Interviewer: The target is dynein light chain roadblock: MAEVEDTLKRIQAQHGVIGTIVVNGEGIPIRTTLDNSTSVQYAGLLHQLTMKARSAVRDIDPQNELTFLRIRSKKHEIMVAPDKEYLLIAIQNPSE

The starting minibinder is: MLEKLKHTLRMLRRRLREVEAELAAEEDAEEIEELKESVRITRFAIRIQKRSIRFYERRAPKLGPAGRRSLDLFVEVIGIAALALTA

Here is the predicted structure of the unmutated complex.
């Protein structure tokens, strides 16, 4: 329903969330609140980066696993939550 | 905050039941495949939300006010994103 989606957009804006994306195991965005070109760019890059981060965590300690990845840049914070083949990506404007 | 995160989890579980019921009643092959994907995504969202709750439980008591605020924002954003995926 458009009403539910509008409510979610207001809550996202209230918390500075500018986008959310679900990425599959092939690096393809399958659900997104952003335009296609932005979604494809984020999905591909973050899929590759997250795979490397998962490997690094496991290589350092085989009994460990990556749970969340936070990337803070000048303009954005990107939050990645991997689970099996899926990634949840949230993009936020830093509040301070 | 913990209660808000638990509320979000209940909403996600309710959504999963709704999508599963729709899947069980659907006969069209294309709709069935779309509903199966929705089930997979909703289950994924539930797993992420459960991880956020455990992460919050372990970290929040050990943080001062600034750290708590940063953690609160992080887990709340994840919960909002999880809900958005299942809309």
């Amino acid at each position: 329903m458009a009403e539910v989606e509008d409510t979610l957009k207001r809550i996202q804006a209230q918390h500075g969330v500018i986008g959310t994306i679900v990425v599959n195991g092939e690096g393809i965005p399958i659900r997104t609140t952003l335009d296609n070109s932005t979604s494809v760019q984020y999905a591909g890059l973050l899929h590759q980066l997250t795979m490397k981060a998962r490997s690094a965590v496991r290589d350092i300690d085989p009994q460990n696993e990556l749970t969340f990845l936070r990337i803070r840049s000048k303009k954005h914070e990107i939050m990645v939550a991997p689970d099996k083949e899926y990634l949840l990506i949230a993009i936020q404007n830093p509040s301070e | 905050m913990l209660e808000k995160l638990k509320h979000t989890l209940r909403m996600l579980r309710r959504r999963l039941r709704e999508v599963e019921a729709e899947l069980a009643a659907e006969e069209d092959a294309e709709e069935i495949e779309e509903l199966k994907e929705s089930v997979r995504i909703t289950r994924f969202a539930i797993r992420i939300q459960k991880r956020s709750i455990r992460f919050y439980e372990r970290r929040a008591p050990k943080l001062g006010p600034a750290g708590r605020r940063s953690l609160d924002l992080f887990v709340e954003v994840i919960g909002i994103a999880a809900l958005a995926l299942t809309a």

Designer: Every structure here, and every gain, loss or tie in binding, is computed rather than measured.

Interviewer: Binder Ile48, in helix 2, touches target Ala81. Is the I48Y variant a stronger binder?

Designer: No, it is predicted to be weaker. Tyrosine adds contact with target Phe68 and hydrogen-bonds to the Thr67 backbone, but binder Arg51 loses its own bond there. The larger ring may unsettle its neighbours.

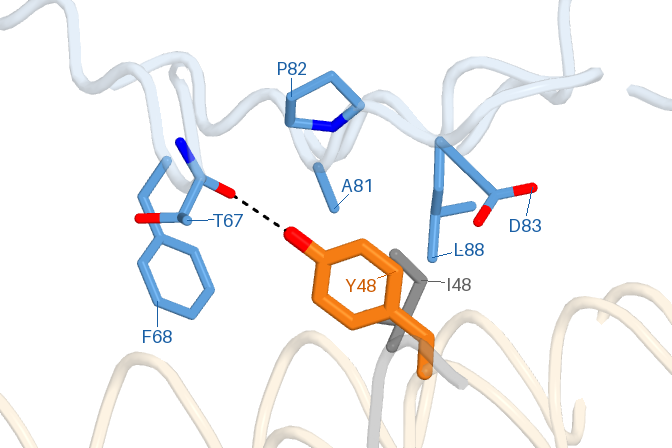
I48Y, with the old side chain gray, the new one orange, and target residues including Thr67, Phe68 and Ala81 blue. Here and below, any dashes link polar atoms that lie close in one sampled model; the text counts only contacts that most of the models share.

Interviewer: The binder's Ala81, in helix 3, rests against target Thr20 and Leu88. Is A81T likely to make the binder stickier?

Designer: No, predicted binding is unchanged. Threonine meets the same residues and apparently adds little.

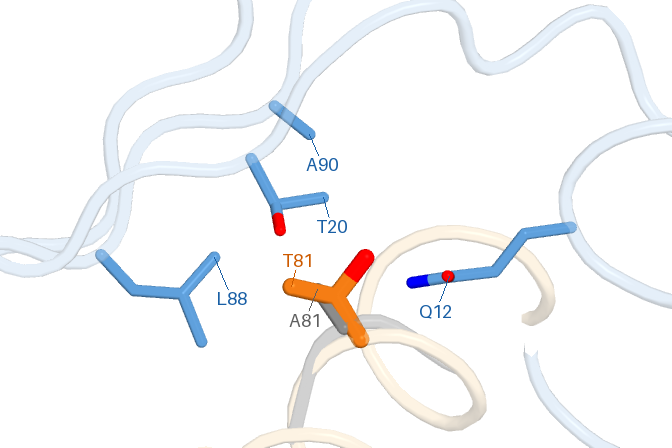
A81T beside target Thr20 and Leu88.

Interviewer: In helix 2, binder Ser38 hydrogen-bonds to target Arg31, while binder Arg51 bonds to the backbone of target Thr67 and Pro82 and touches Phe68. What does S38N+R51V do to binding?

Designer: Nothing notable in the prediction. Asparagine keeps the Arg31 bond, and valine touches Thr67 and Phe68 without hydrogen bonds, suggesting those backbone bonds are dispensable.

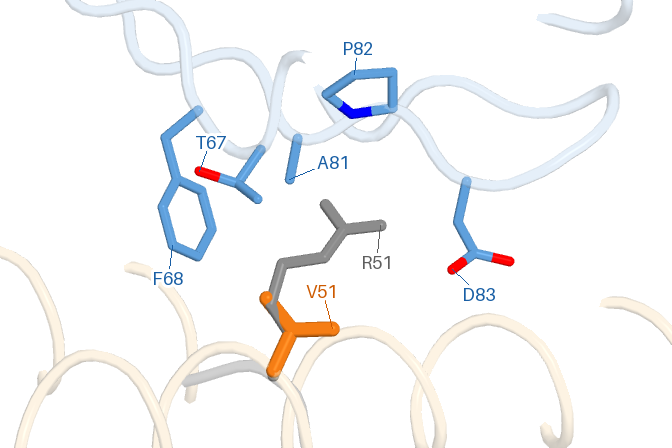
R51V near target Thr67, Phe68 and Pro82.

Interviewer: Binder Phe74, in helix 3, lies against target Phe68, Arg70 and Met79. Does F74M enhance binding?

Designer: Yes, it enhances predicted binding and becomes the incumbent. Methionine keeps Phe68 and Arg70, while binder Ile48, Ser70 and Ile78 gain contacts. A flexible chain may let the helices settle differently.

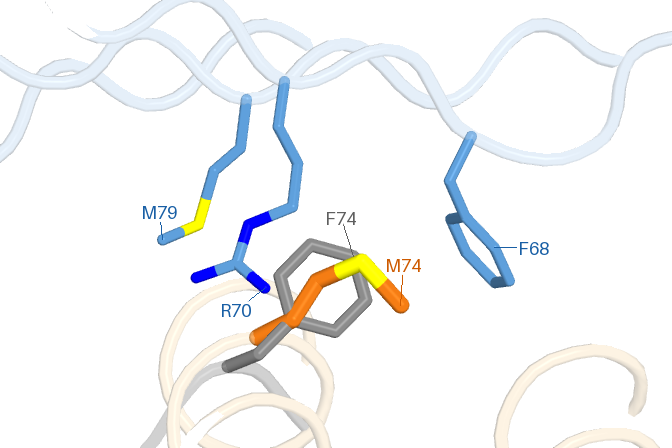
F74M among target Phe68, Arg70 and Met79.

Interviewer: In this incumbent, binder Ala81 touches target Thr20. Characterise the outcome of A81V.

Designer: Greatly impaired binding is predicted. Valine reaches target Leu88, but hydrogen bonds to target Arg31 and Arg70 disappear elsewhere. Crowding is plausible, though similarly sized threonine is tolerated in the starting design, so size alone is an incomplete explanation.

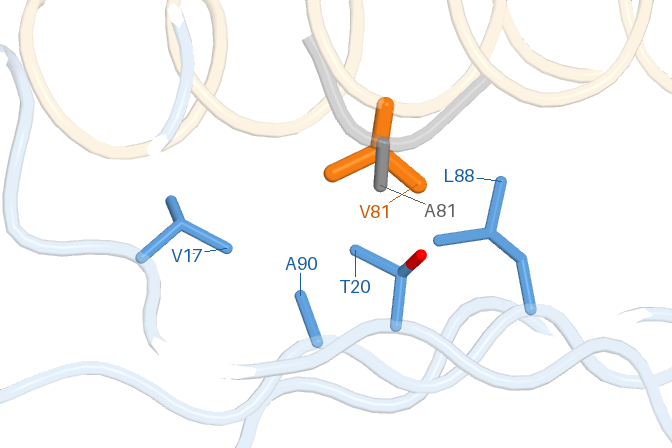
A81V facing target Thr20 and Leu88.

Interviewer: Binder Leu73, in helix 3, contacts target Met79. Is the L73N variant a stronger binder?

Designer: Yes, far stronger by prediction, and it becomes the incumbent. Asparagine hydrogen-bonds to target Gln92, while binder Met74 takes up the Met79 contact. The likely benefit is gaining a polar partner while keeping that greasy surface covered.

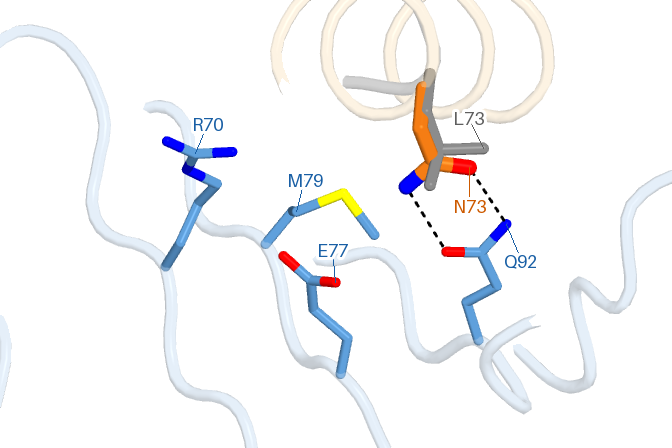
L73N near target Met79 and Gln92.

Interviewer: Binder Ile41, in helix 2, leans on target Ile30 and Arg31; binder Leu71, in helix 3, has no steady partner. Is I41Q+L71D likely to be stickier?

Designer: No, it is expected to be much less sticky. Glutamine hydrogen-bonds to Arg31 and aspartate forms a salt bridge with target Arg70, but the isoleucine's packing is gone. That loss may outweigh the polar gains, although neither change is isolated.

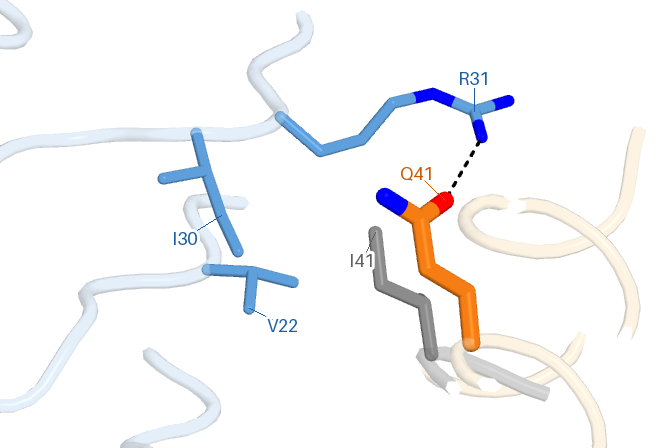
I41Q beside target Ile30 and Arg31.

Interviewer: Binder Arg51 still meets target Thr67, Phe68 and Pro82. Binder Leu85, in helix 3, touches target Thr20, Ile21, Val22, Arg31 and Leu88. What does R51K+L85V do to binding?

Designer: It strengthens computed binding, and both changes join the incumbent. Lysine trades arginine's contacts for a salt bridge with target Asp83, while valine keeps Thr20, Val22 and Leu88. Either the charge pairing or the more compact fit could be responsible.

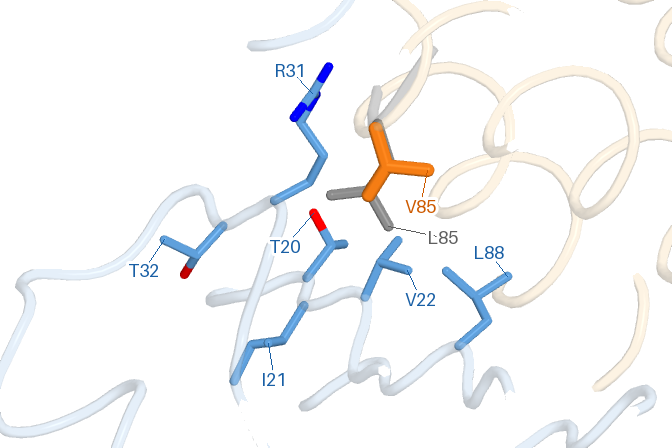
L85V against target Thr20, Val22 and Leu88.

Interviewer: Binder Ser70, in helix 3, hydrogen-bonds to target Arg70. Does S70D enhance binding?

Designer: No, modelled binding is unaltered. Aspartate forms salt bridges with target Arg70 and Arg72, but repulsion from nearby target Glu77 may cancel the benefit.

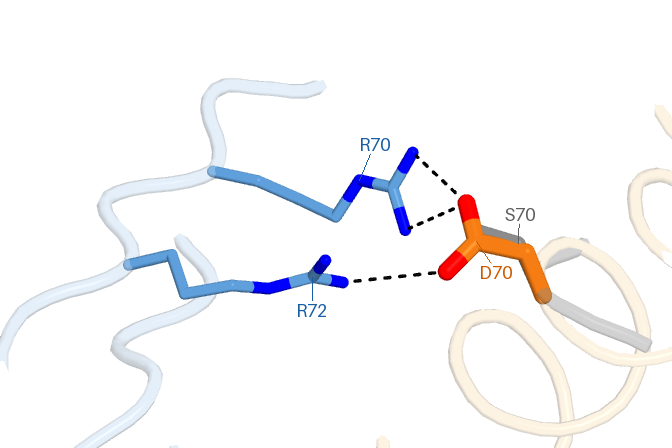
S70D with target Arg70 and Arg72.

Interviewer: Binder Val77, in helix 3, sits against target Val17 and Met79, and the binder's terminal Ala87 grazes target Glu5 and Leu8. Characterise the outcome of V77H+A87N.

Designer: The prediction is impaired binding. Histidine hydrogen-bonds to target Gln92 and the His15 backbone but leaves Val17, and asparagine finds no steady partner. A polar ring may suit this nonpolar spot poorly, though either change could contribute.

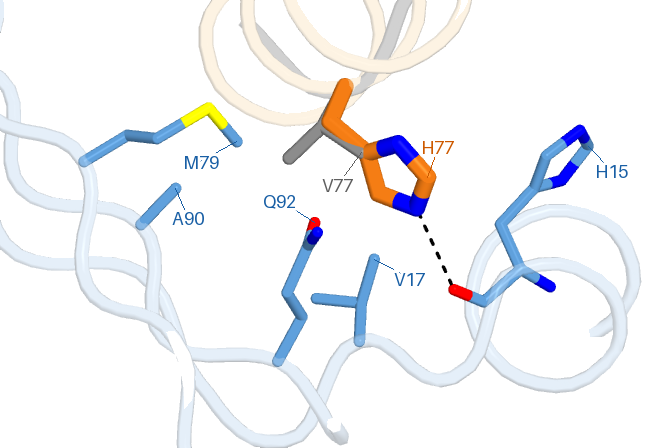
V77H among target His15, Val17, Met79 and Gln92.

Interviewer: Binder Phe44, in helix 2, nestles among target Val22, Asp83, Tyr86, Leu87 and Leu88, and binder Asn73 bonds to target Gln92. Is F44Y+N73E a stronger binder?

Designer: No, it is predicted to be far weaker. Tyrosine hydrogen-bonds to the backbone of target Ala81 and Leu88 but loses Val22, and glutamate holds no lasting contact. Burying a hydroxyl, losing the Gln92 bond, or both could explain it.

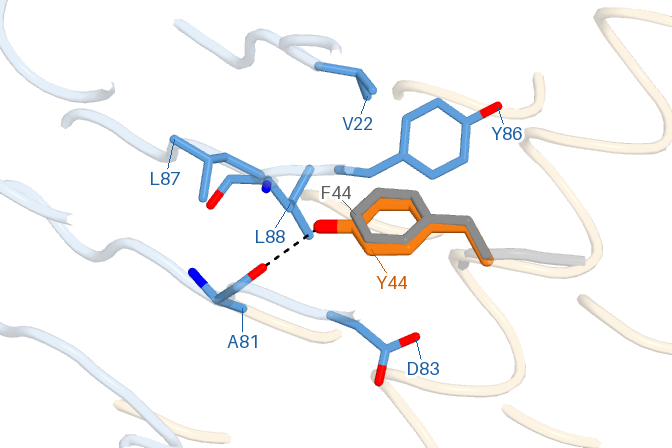
F44Y among target Val22, Ala81, Tyr86 and Leu88.

Interviewer: Back at binder Ser70, with its bond to target Arg70, is S70G likely to be stickier?

Designer: No, binding is expected to stay level. Glycine only brushes Arg70, so the serine's hydrogen bond seems to be worth little.

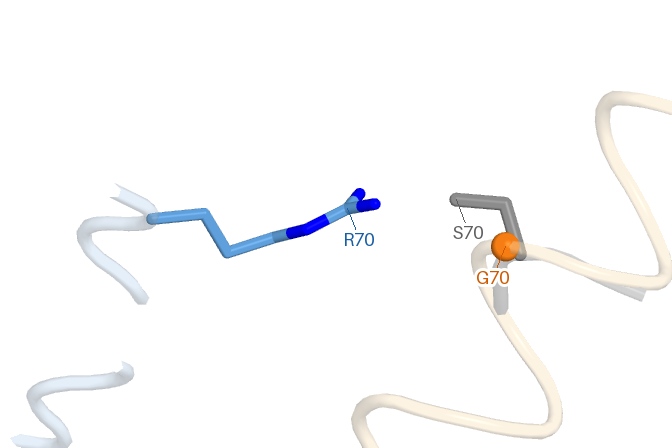
S70G beside target Arg70.

Interviewer: Binder Ile78, in helix 3, touches target Phe68. What does I78M do to binding?

Designer: Predicted binding holds steady. Methionine instead reaches target Met79, Ala81 and Leu88, probably an even exchange of nonpolar contacts.

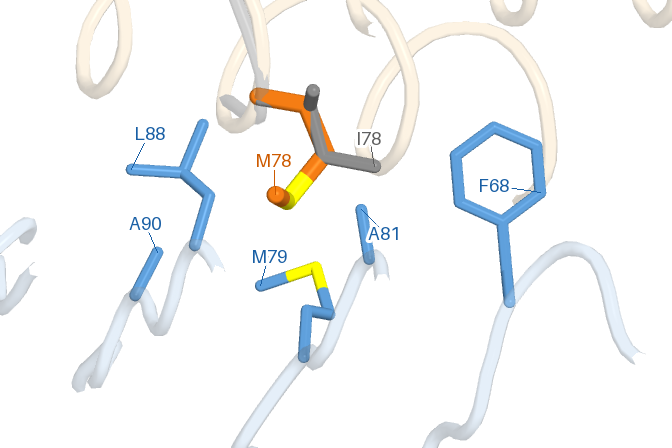
I78M near target Phe68, Met79, Ala81 and Leu88.

Interviewer: Binder Ile41 covers target Ile30 and Arg31. Does I41V enhance binding?

Designer: No, computed binding is about the same. Valine loses Ile30 but stays against Arg31, so a smaller hydrophobic side chain appears sufficient.

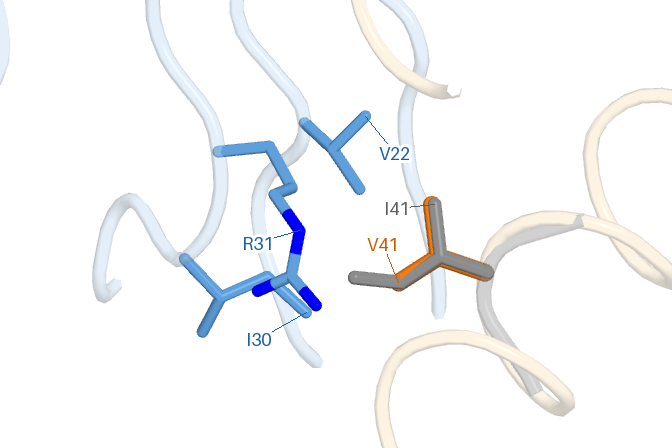
I41V next to target Ile30 and Arg31.

Interviewer: Binder Glu37, in helix 2, forms a salt bridge with target Arg31, and binder Met74 contacts target Phe68, Arg70 and Met79. Characterise the outcome of E37K+M74F.

Designer: Unchanged binding is predicted. Lysine bonds to the backbone of target Ile30 but sits near the like-charged Arg31, and phenylalanine keeps methionine's partners. Methionine's earlier advantage may depend on its surroundings, or lysine may offset its loss.

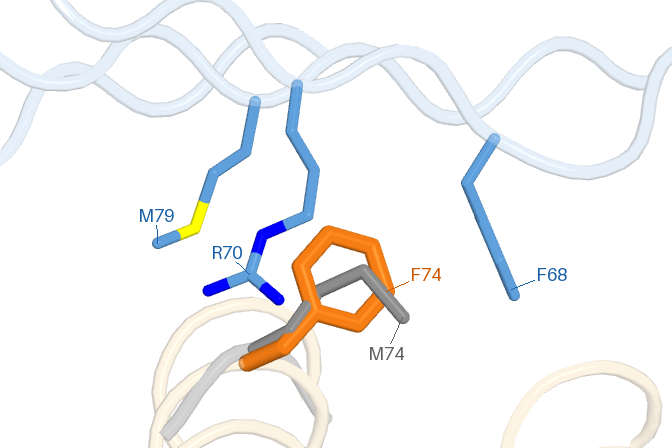
M74F against target Phe68, Arg70 and Met79.

Interviewer: Binder Ala81 now touches target Thr20 and Leu88. Is the A81G variant a stronger binder?

Designer: No, it is predicted to bind about as well. Glycine only skims both residues, suggesting that alanine's methyl group contributes little.

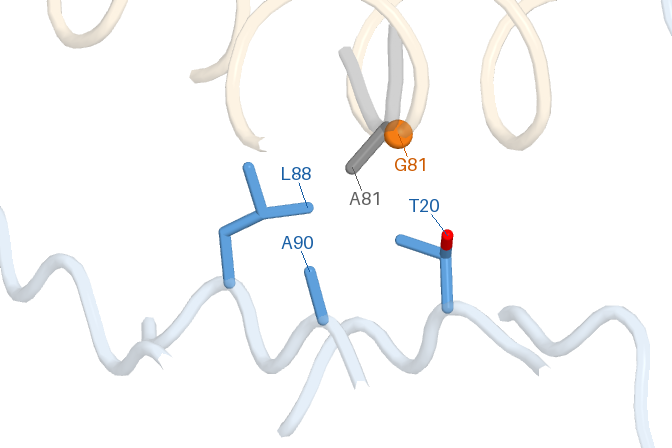
A81G facing target Thr20, Leu88 and Ala90.

Interviewer: At that same alanine, against target Thr20 and Leu88, is A81I likely to be stickier?

Designer: No, the prediction makes it far less sticky. Isoleucine additionally reaches target Val17 and Ala90, but binder Asn73 loses target Gln92 and binder Val77 loses target Val17. As with valine, a branched hydrophobic group probably pushes the helix out of its seat.

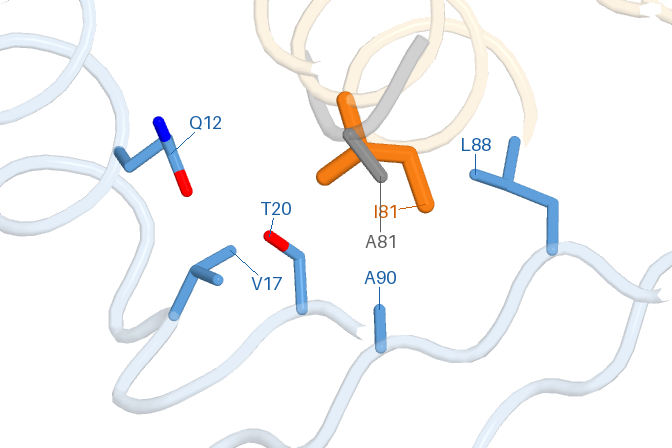
A81I among target Val17, Thr20, Leu88 and Ala90.

Interviewer: Which design ranks best overall?

Designer: The incumbent carrying R51K+L73N+M74, with Met74 from F74M, and L85V. It is predicted to bind far better than the start, with a confidently modelled interface.

Its sequence is: MLEKLKHTLRMLRRRLREVEAELAAEEDAEEIEELKESVRITRFAIRIQKKSIRFYERRAPKLGPAGRRSLDNMVEVIGIAALAVTA

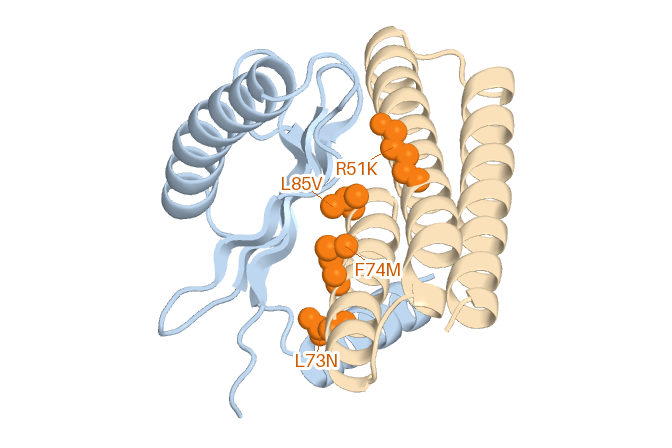
The whole complex, with the target pale blue, the binder pale orange, and the side chains from R51K, L73N, F74M and L85V as orange spheres.

Interviewer: What does this target want from a binder?

Designer: The predictions favor a hydrophobic core supplied by two helices. Binder Phe44 and Val85 cover target Val22 and Leu88, binder Met74 and Val77 cover the patch around target Met79, and isoleucine or valine at binder position 41 rests on target Arg31. Binder position 81 is safest small, as alanine or glycine.

Around that core, they favor binder Asn73 facing target Gln92 and, at least alongside Val85, binder Lys51 facing target Asp83. Binder positions 70 and 78 tolerate the alternatives tried.

On the binder, they disfavor valine or isoleucine at 81, tyrosine at 48, and the paired changes that put polar groups at 41, 44 or 77. In these designs, extra hydrogen bonds and salt bridges do not appear to repay disturbing the core.